User: The target is a GrpB family protein from Gammaproteobacteria, possibly just one domain of it.

Target sequence: MENHLSNRVIEVVDYDPNWKNIFEIEKVALTQAIGNNAVKIDHIGSTSVIGLSAKPIVDILIEVSNLEGLDAADKNIAALGYTIKGENGISGRRYFQKGGNQRSHHVHAFQSSDLNLHRHKVFKAYLIAHPIIASEYGSLKSEAVSKSDNDINVYMTLKTSFINKHEKLALEWFDN

The starting minibinder has 67 residues: SRKYEEVYPRYDELHEQAAKLLKEIVAILARHVSDPAERQRIIAEFQEIIRRIMAEALKELLQEAKS

Structure prediction before any mutation:
């Protein structure tokens, strides 16, 4: 049964240690596509946390020196199979998606000193340091899939309160 | 600002080793435990232990960076 928003496949699976290898392969390709403008490329999100159930989508964080230079590399990034999404709701972000309806990678890029770089890294550290909270997040994601009827917007809405709460707590924890 | 720029490379090395260990555990269980449900339960127990260890390692690295 198709949902009215997309044909995207939504699933949550047990942690796969091969996600690290998938990230490392893509890091090499993205480094070549972006060049020296890519200051740092990090594995983030749920697939970067050992033992956390997740959609099998590798989230990648890229710090760049210059956003305009990154935009000039759009053709190189597209050649890797990415769809270019621009800011996609977060000011100062460049967002890229790979895999179409069977999403495999998300790229989030920000210029150096953008606070979103800190936010993503701190949330990862927080989930690593708080295994019980990470387990709750995994359980919530499984519940959200069950209730979403394959509608990605419903899935994201069901997770929003948890993410907002814990991102705030993560920043407080890390800064103190 | 943040010292996680010093911490994360050290943590990433530990994470890589832990992920490799988990792959070996999965391979061993596939050879010795025929029931897929039992394998998954045992894998989950190892993941819980590894998460606890990695949580303590990250906390220690962060504390070192603050001192």
């Amino acid at each position: 049964m198709e949902n009215h928003l997309s044909n995207r496949v939504i699933e949550v699976v047990d942690y796969d240690p091969n996600w690290k290898n998938i990230f490392e392969i893509e890091k090499v390709a993205l480094t070549q596509a972006i060049g020296n403008n890519a200051v740092k490329i990090d594995h983030i999100g749920s697939t970067s946390v050992i033992g956390l159930s997740a959609k099998p989508i590798v989230d990648i964080l890229i710090e760049v020196s210059n956003l305009e230079g990154l935009d000039a590399a759009d053709k190189n990034i597209a050649a890797l199979g990415y769809t270019i999404k621009g800011e996609n709701g977060i000011s100062g972000r460049r967002y890229f998606q790979k895999g179409g309806n069977q999403r495999s990678h998300h790229v989030h890029a920000f210029q150096s000193s953008d606070l979103n770089l800190h936010r993503h890294k701190v949330f990862k550290a927080y989930l690593i340091a708080h295994p019980i909270i990470a387990s709750e997040y995994g359980s919530l994601k499984s519940e959200a899939v069950s209730k979403s009827d394959n509608d990605i917007n419903v899935y994201m809405t069901l997770k929003t309160s948890f993410i907002n709460k814990h991102e705030k707590l993560a920043l407080e924890w890390f800064d103190n | 600002s943040r010292k996680y720029e010093e911490v994360y490379p050290r943590y990433d090395e530990l994470h890589e080793q832990a992920a490799k260990l988990l792959k070996e555990i999965v391979a061993i269980l596939a050879r010795h435990v025929s029931d897929p449900a039992e394998r998954q339960r045992i894998i989950a127990e190892f993941q819980e232990i590894i998460r606890r260890i990695m949580a303590e390692a990250l906390k220690e690295l962060l504390q070192e960076a603050k001192s």

Where does it sit?

Model: Its two helices lie across target helices bearing P17, K121 to A129, and F174, and against the target loop at I50 and G51. Binder positions 3 to 26 are in the first helix, and 47 to 66 in the second. All structures and binding outcomes here are computational predictions, not measurements.

User: Does Y4Q/Q47S leave binding unchanged?

Model: No, predicted binding drops sharply. Q4 keeps the tyrosine's hydrogen bond to target H118 but loses its packing against K121 and F174. S47 only grazes the target loop where glutamine rested on G51. Lost packing is a plausible cause, at either position.

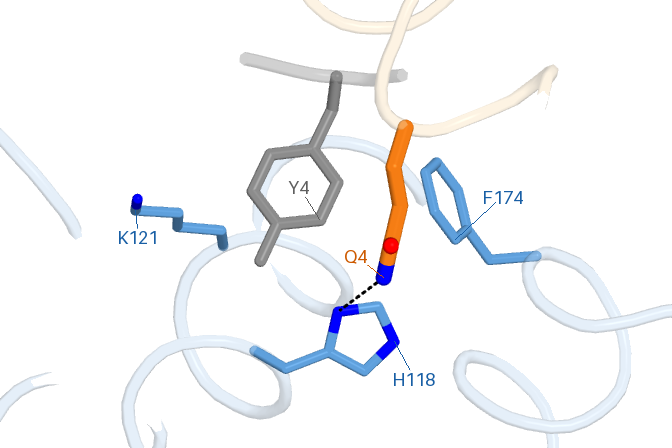
Y4Q beside target H118, K121 and F174, with the old side chain gray, the new one orange and target residues blue. Each close-up shows one of several predicted models, with close polar atoms joined by dashes; the text counts only contacts that most of the models share.

User: Does E5L/Y8W/R51H make a better binder?

Model: No, a much worse one is predicted. L5 gives up a salt bridge to target K121. The bulkier W8 shifts from target K124 to K121 and A125, while H51 trades packing on target I50 and G51 for a hydrogen bond to the I50 backbone and contact with P131. No single substitution can be blamed.

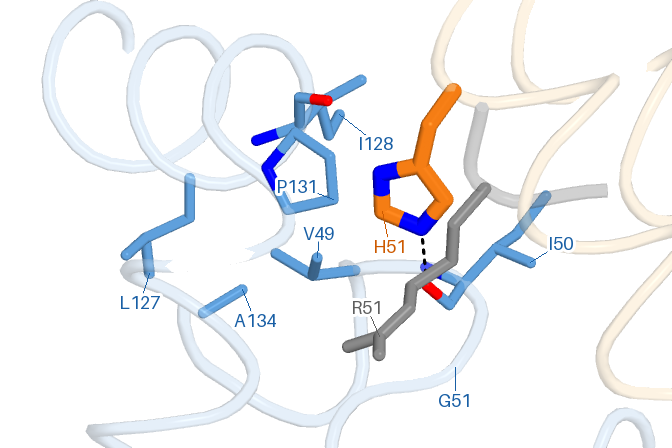
R51H near target I50, G51 and P131.

User: Would Y8F/K23Q/L62V bind less well than the starting design?

Model: No, it is expected to bind better, and becomes the current lead. Without its hydroxyl, the ring at position 8 moves from target K124 to K121, V122 and F174, a largely nonpolar patch that should suit phenylalanine. Q23 stays on target P17 and adds a hydrogen bond to N21. V62 keeps leucine's contacts with target W173 and F174.

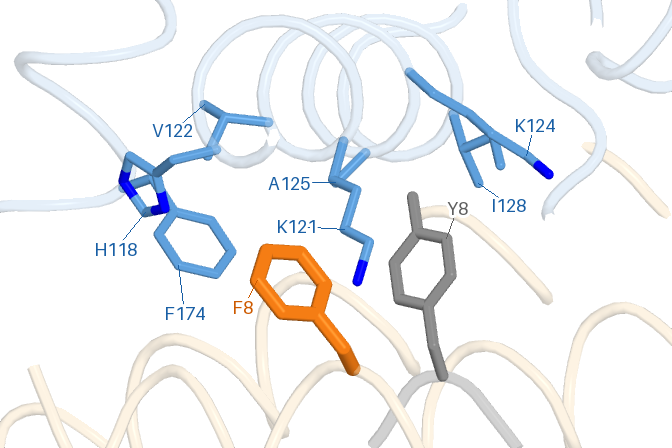
Y8F among target K121, V122, K124 and F174.

User: What's the binding outcome of F8H/L58A/K66R?

Model: A large predicted reduction, with no reliable placement of the binder. In the lead, F8 fills its nonpolar patch, L58 covers target A125, I128 and A129, and K66 hydrogen-bonds to the target W173 backbone. Polar histidine and small alanine may weaken the hydrophobic packing, but the new contacts are unknown.

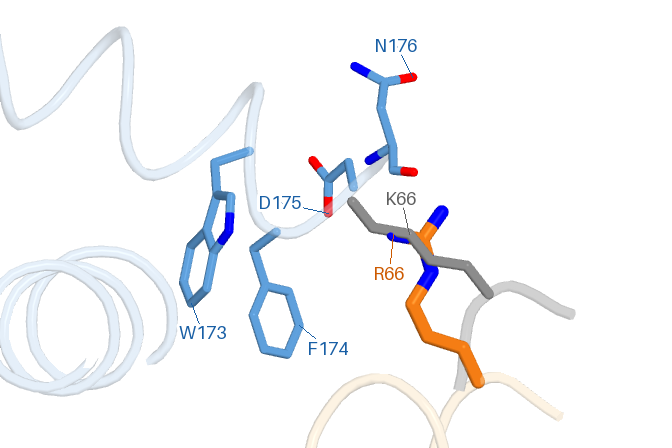
K66R near target W173, F174 and N176.

User: How does H15Q/K20D alter the way the binder recognises the target?

Model: Modelled recognition improves, so both substitutions carry forward. Q15 retains histidine's hydrogen bond to the target S48 backbone and packs against I128 instead of I50. Binder position 20, previously without a steady partner, reverses charge and forms a salt bridge with the target's own K20. Either could supply the gain.

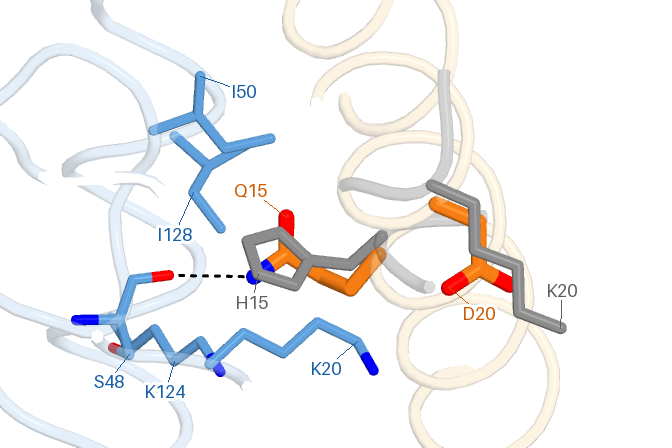
H15Q and K20D with target K20, S48, I50 and I128.

User: Does Y11K/A55R/K59L leave binding unchanged?

Model: No, computed binding falls steeply, and the binder's position becomes uncertain. Y11 lay on target K124, A125 and I128, and A55 on A129 and P131. Long, positive side chains may suit neither spot. Leucine also cannot make K59's hydrogen bond to the target A129 backbone.

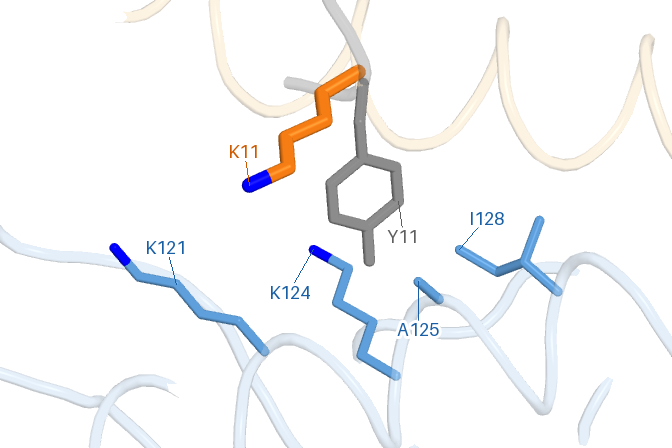
Y11K beside target K124, A125 and I128.

User: Does R51L/L58W improve the binder?

Model: No, it is predicted to be far worse. L51 still touches target I50 but loses arginine's hydrogen bonds to S135 and the I50 and P131 backbones. W58 keeps target A125 and A129 but loses I128, and neighbouring K59 loses its hydrogen bond. Tryptophan may be too bulky there.

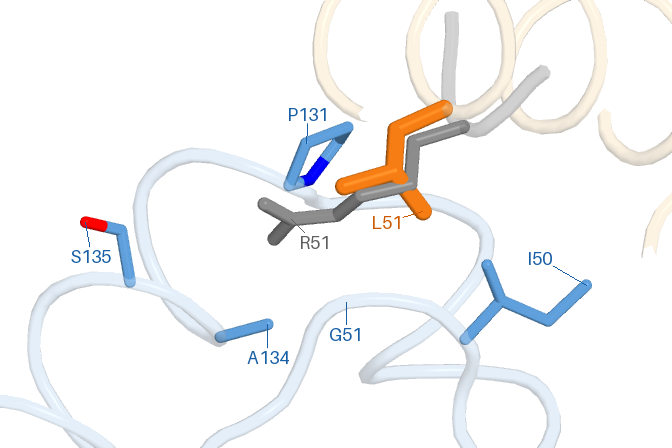
R51L near target I50, P131 and S135.

User: Would Y11M/V26Q/R51M bind less well than the current lead?

Model: No, the prediction is better binding, making this the current lead. M11 keeps tyrosine's packing partners, and Q26 rests on target P17, which valine hardly reached. Flexible M51 lies on target I50 and G51. It too lacks arginine's hydrogen bonds, so those appear dispensable. Binder D12 also gains a salt bridge to target K124.

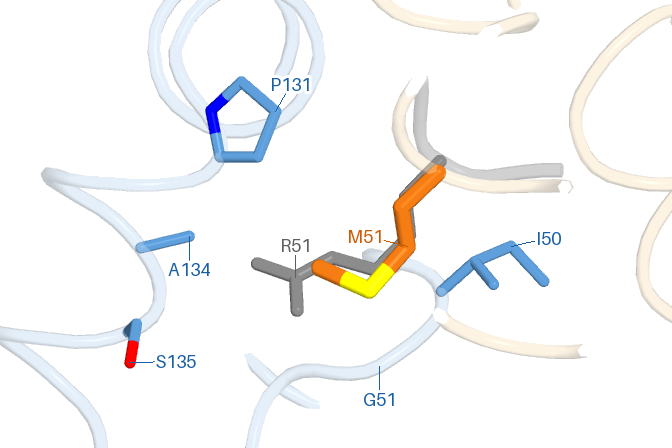
R51M near target I50, G51 and P131.

User: What's the binding outcome of Q23F/A55W?

Model: A large reduction is expected. F23 packs on target P17 and N18 but loses the hydrogen bond to N21. W55 still touches target P131 and hydrogen-bonds to the A129 backbone, yet binder Y4, V7 and M11 all lose contacts. Perhaps tryptophan's bulk shifts the binder.

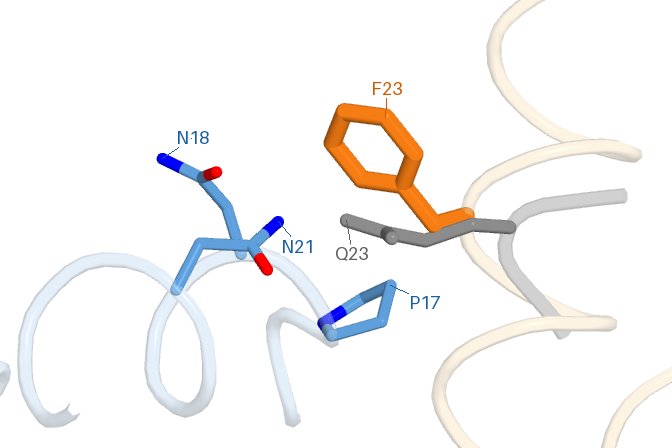
Q23F beside target P17, N18 and N21.

User: How does Q23N/Q47E/K66E alter recognition?

Model: Predicted recognition worsens. The shorter N23 holds neither target P17 nor N21, and E47 moves from G51 to P131. E66 leaves target W173, F174 and N176 for H118 and a salt bridge with K121, while binder Y4 loses its packing. This suggests a shifted pose that the new charge pair does not repay.

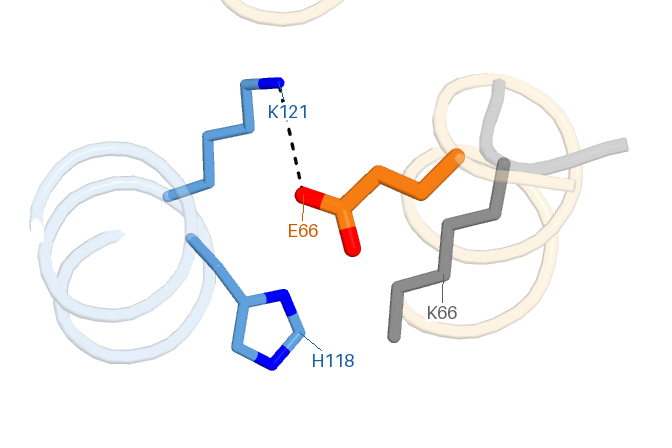
K66E with target H118 and K121, the old binder laid onto the new pose.

User: Does D12N/E48A/R52Q leave binding unchanged?

Model: Yes, about unchanged in the model, so the lead stays. N12 replaces the salt bridge to target K124 with a hydrogen bond and removes a negative charge near target D42, effects that may cancel. Binder positions 48 and 52 have no steady partner before or after.

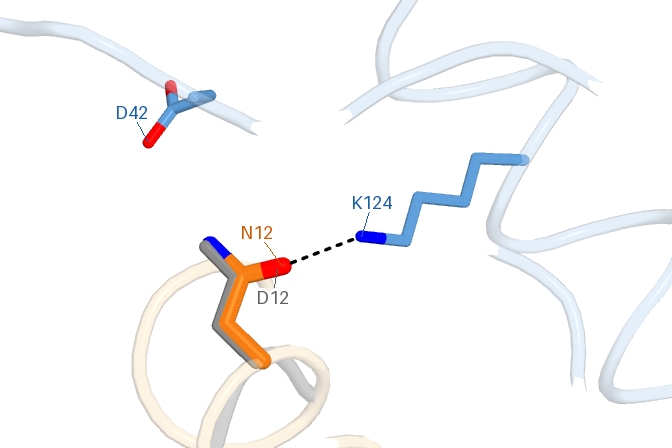
D12N between target D42 and K124.

User: Does M11A/Q26M/L58I make a better binder?

Model: No, it is predicted to be much the same, and is not kept. I58 preserves leucine's contacts with target A125, I128 and A129, as its similar size suggests, and M26 stays on P17. A11 loses methionine's packing, so that packing seems nonessential unless the other substitutions compensate.

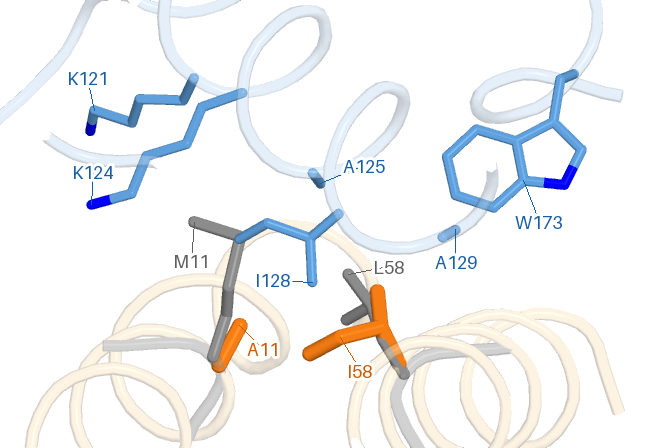
L58I and M11A along target K124, A125, I128 and A129.

User: Would F8L/Q15I/A19S bind less well than the current lead?

Model: Yes, less well by prediction. L8 keeps target K121 and F174 but no longer reaches V122. I15 packs on target K124 and I128 but cannot hydrogen-bond to S48. S19 touches target K20 as alanine did, so the other two substitutions are likelier causes.

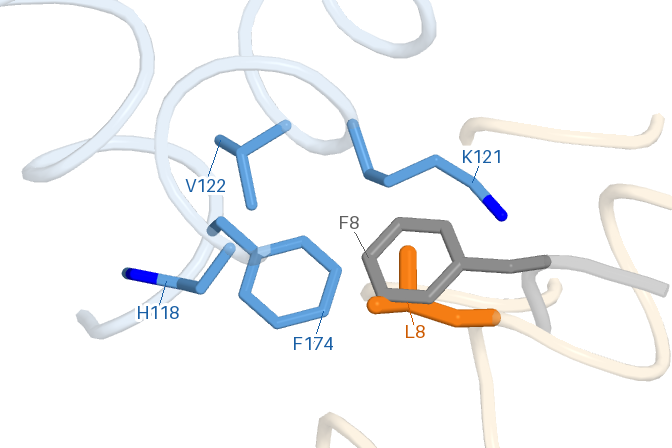
F8L among target K121, V122 and F174.

User: What's the binding outcome of Q15L/L22I/Q23Y?

Model: A computed reduction. L15 packs on target I50 and I128 without the S48 hydrogen bond. I22 keeps target P17 and I50 but loses Y15, and Y23 only brushes P17, dropping the bond to N21. Added nonpolar surface apparently fails to make up for these losses.

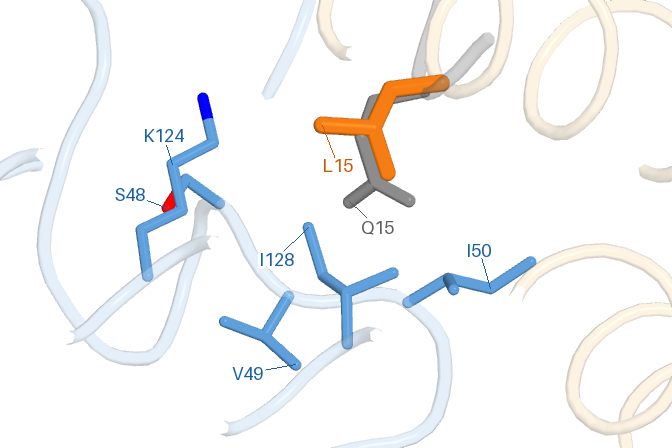
Q15L near target S48, I50 and I128.

User: How does Y4Q/D20E/Q47A alter recognition?

Model: Recognition is predicted to worsen. Q4 touches target F174 and hydrogen-bonds to its backbone, but loses the ring's packing on H118. A47 scarcely reaches target G51. Binder D20 has no steady partner in this lead, nor does E20. Positions 4 and 47 again change together, so their effects remain entangled.

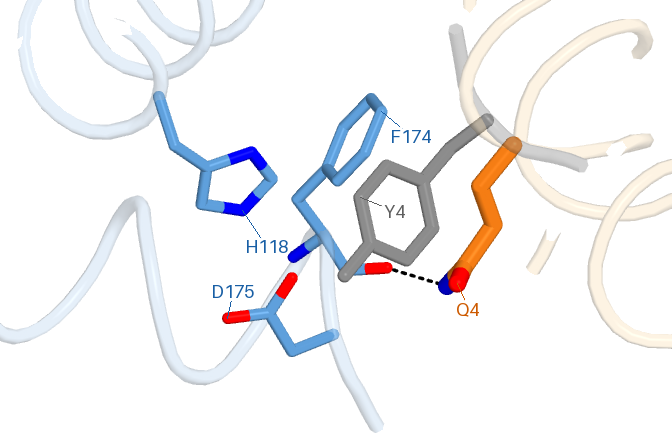
Y4Q beside target H118 and F174.

User: Does Q47T/M54I/K59Y leave binding unchanged?

Model: Yes, predicted binding is about level, and the lead stands. T47 barely meets target G51, and I54 loses most of methionine's packing on I50 and I128. Y59 exchanges the backbone hydrogen bond for packing on target A129, H130 and W173, which may offset those losses.

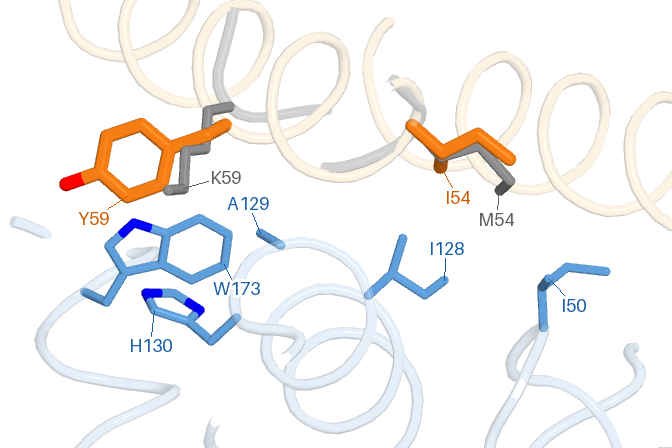
K59Y and M54I near target I128, A129, H130 and W173.

User: Does V7S/L58D/K66M make a better binder?

Model: No, a far worse one is expected, with no dependable pose. V7 packed on target F174, and K66 hydrogen-bonded to the W173 backbone, which methionine's side chain cannot replicate. D58 would put a charge against nonpolar target A125, I128 and A129, a likely but unisolated penalty.

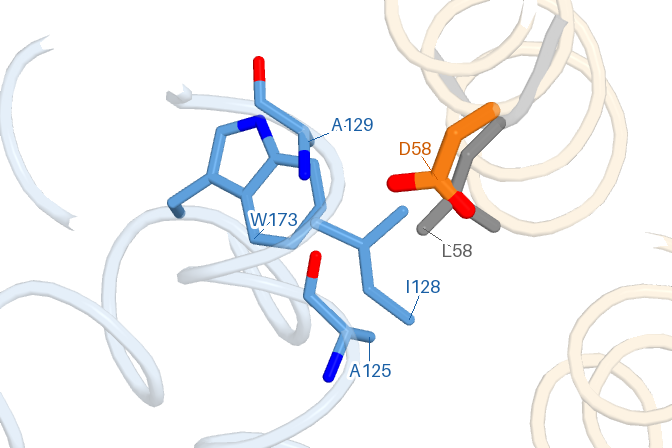
L58D near target A125, I128 and A129, the mutant laid onto the earlier design's pose.

User: Which design is best overall, and what does this target want?

Model: The best carries Y8F/Y11M/H15Q/K20D/K23Q/V26Q/R51M/L62V. It is predicted to bind far better than the start, with a confidently modelled interface.

Its sequence is: SRKYEEVFPRMDELQEQAADLLQEIQAILARHVSDPAERQRIIAEFQEIIMRIMAEALKELVQEAKS

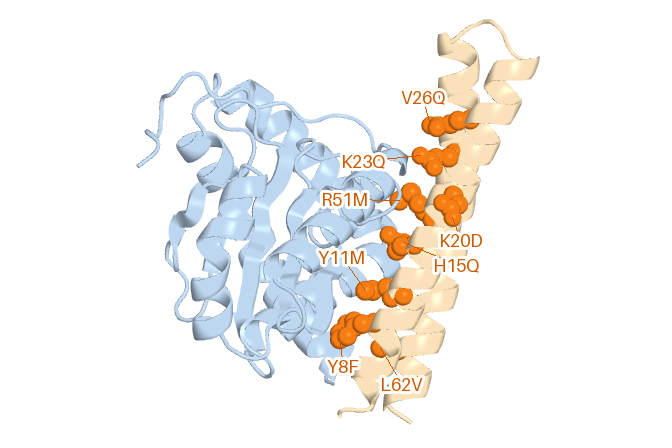
The final complex, with the target pale blue, the binder pale orange and side chains that differ from the start as orange spheres.

Substitutions always come in groups, so each preference is an inference. The predictions favor a nonpolar core: binder F8 against target K121, V122 and F174, leucine or isoleucine at 58 against A125, I128 and A129, and small A55 beside A129 and P131. Binder Y4 and V62 flank target F174, while L22 and M51 cover the target's I50.

Around that core they favor glutamine at binder positions 15 and 23, hydrogen-bonding to target S48 and N21, and retaining K66 near the W173 backbone. Binder positions 12, 26, 48, 52 and 54 look more tolerant, as does 11 if uncharged. They disfavor bulk at 55, a tiny, bulky or charged side chain at 58, replacing F8 or Y4, and trading the glutamines at 15 and 23 for hydrophobic residues.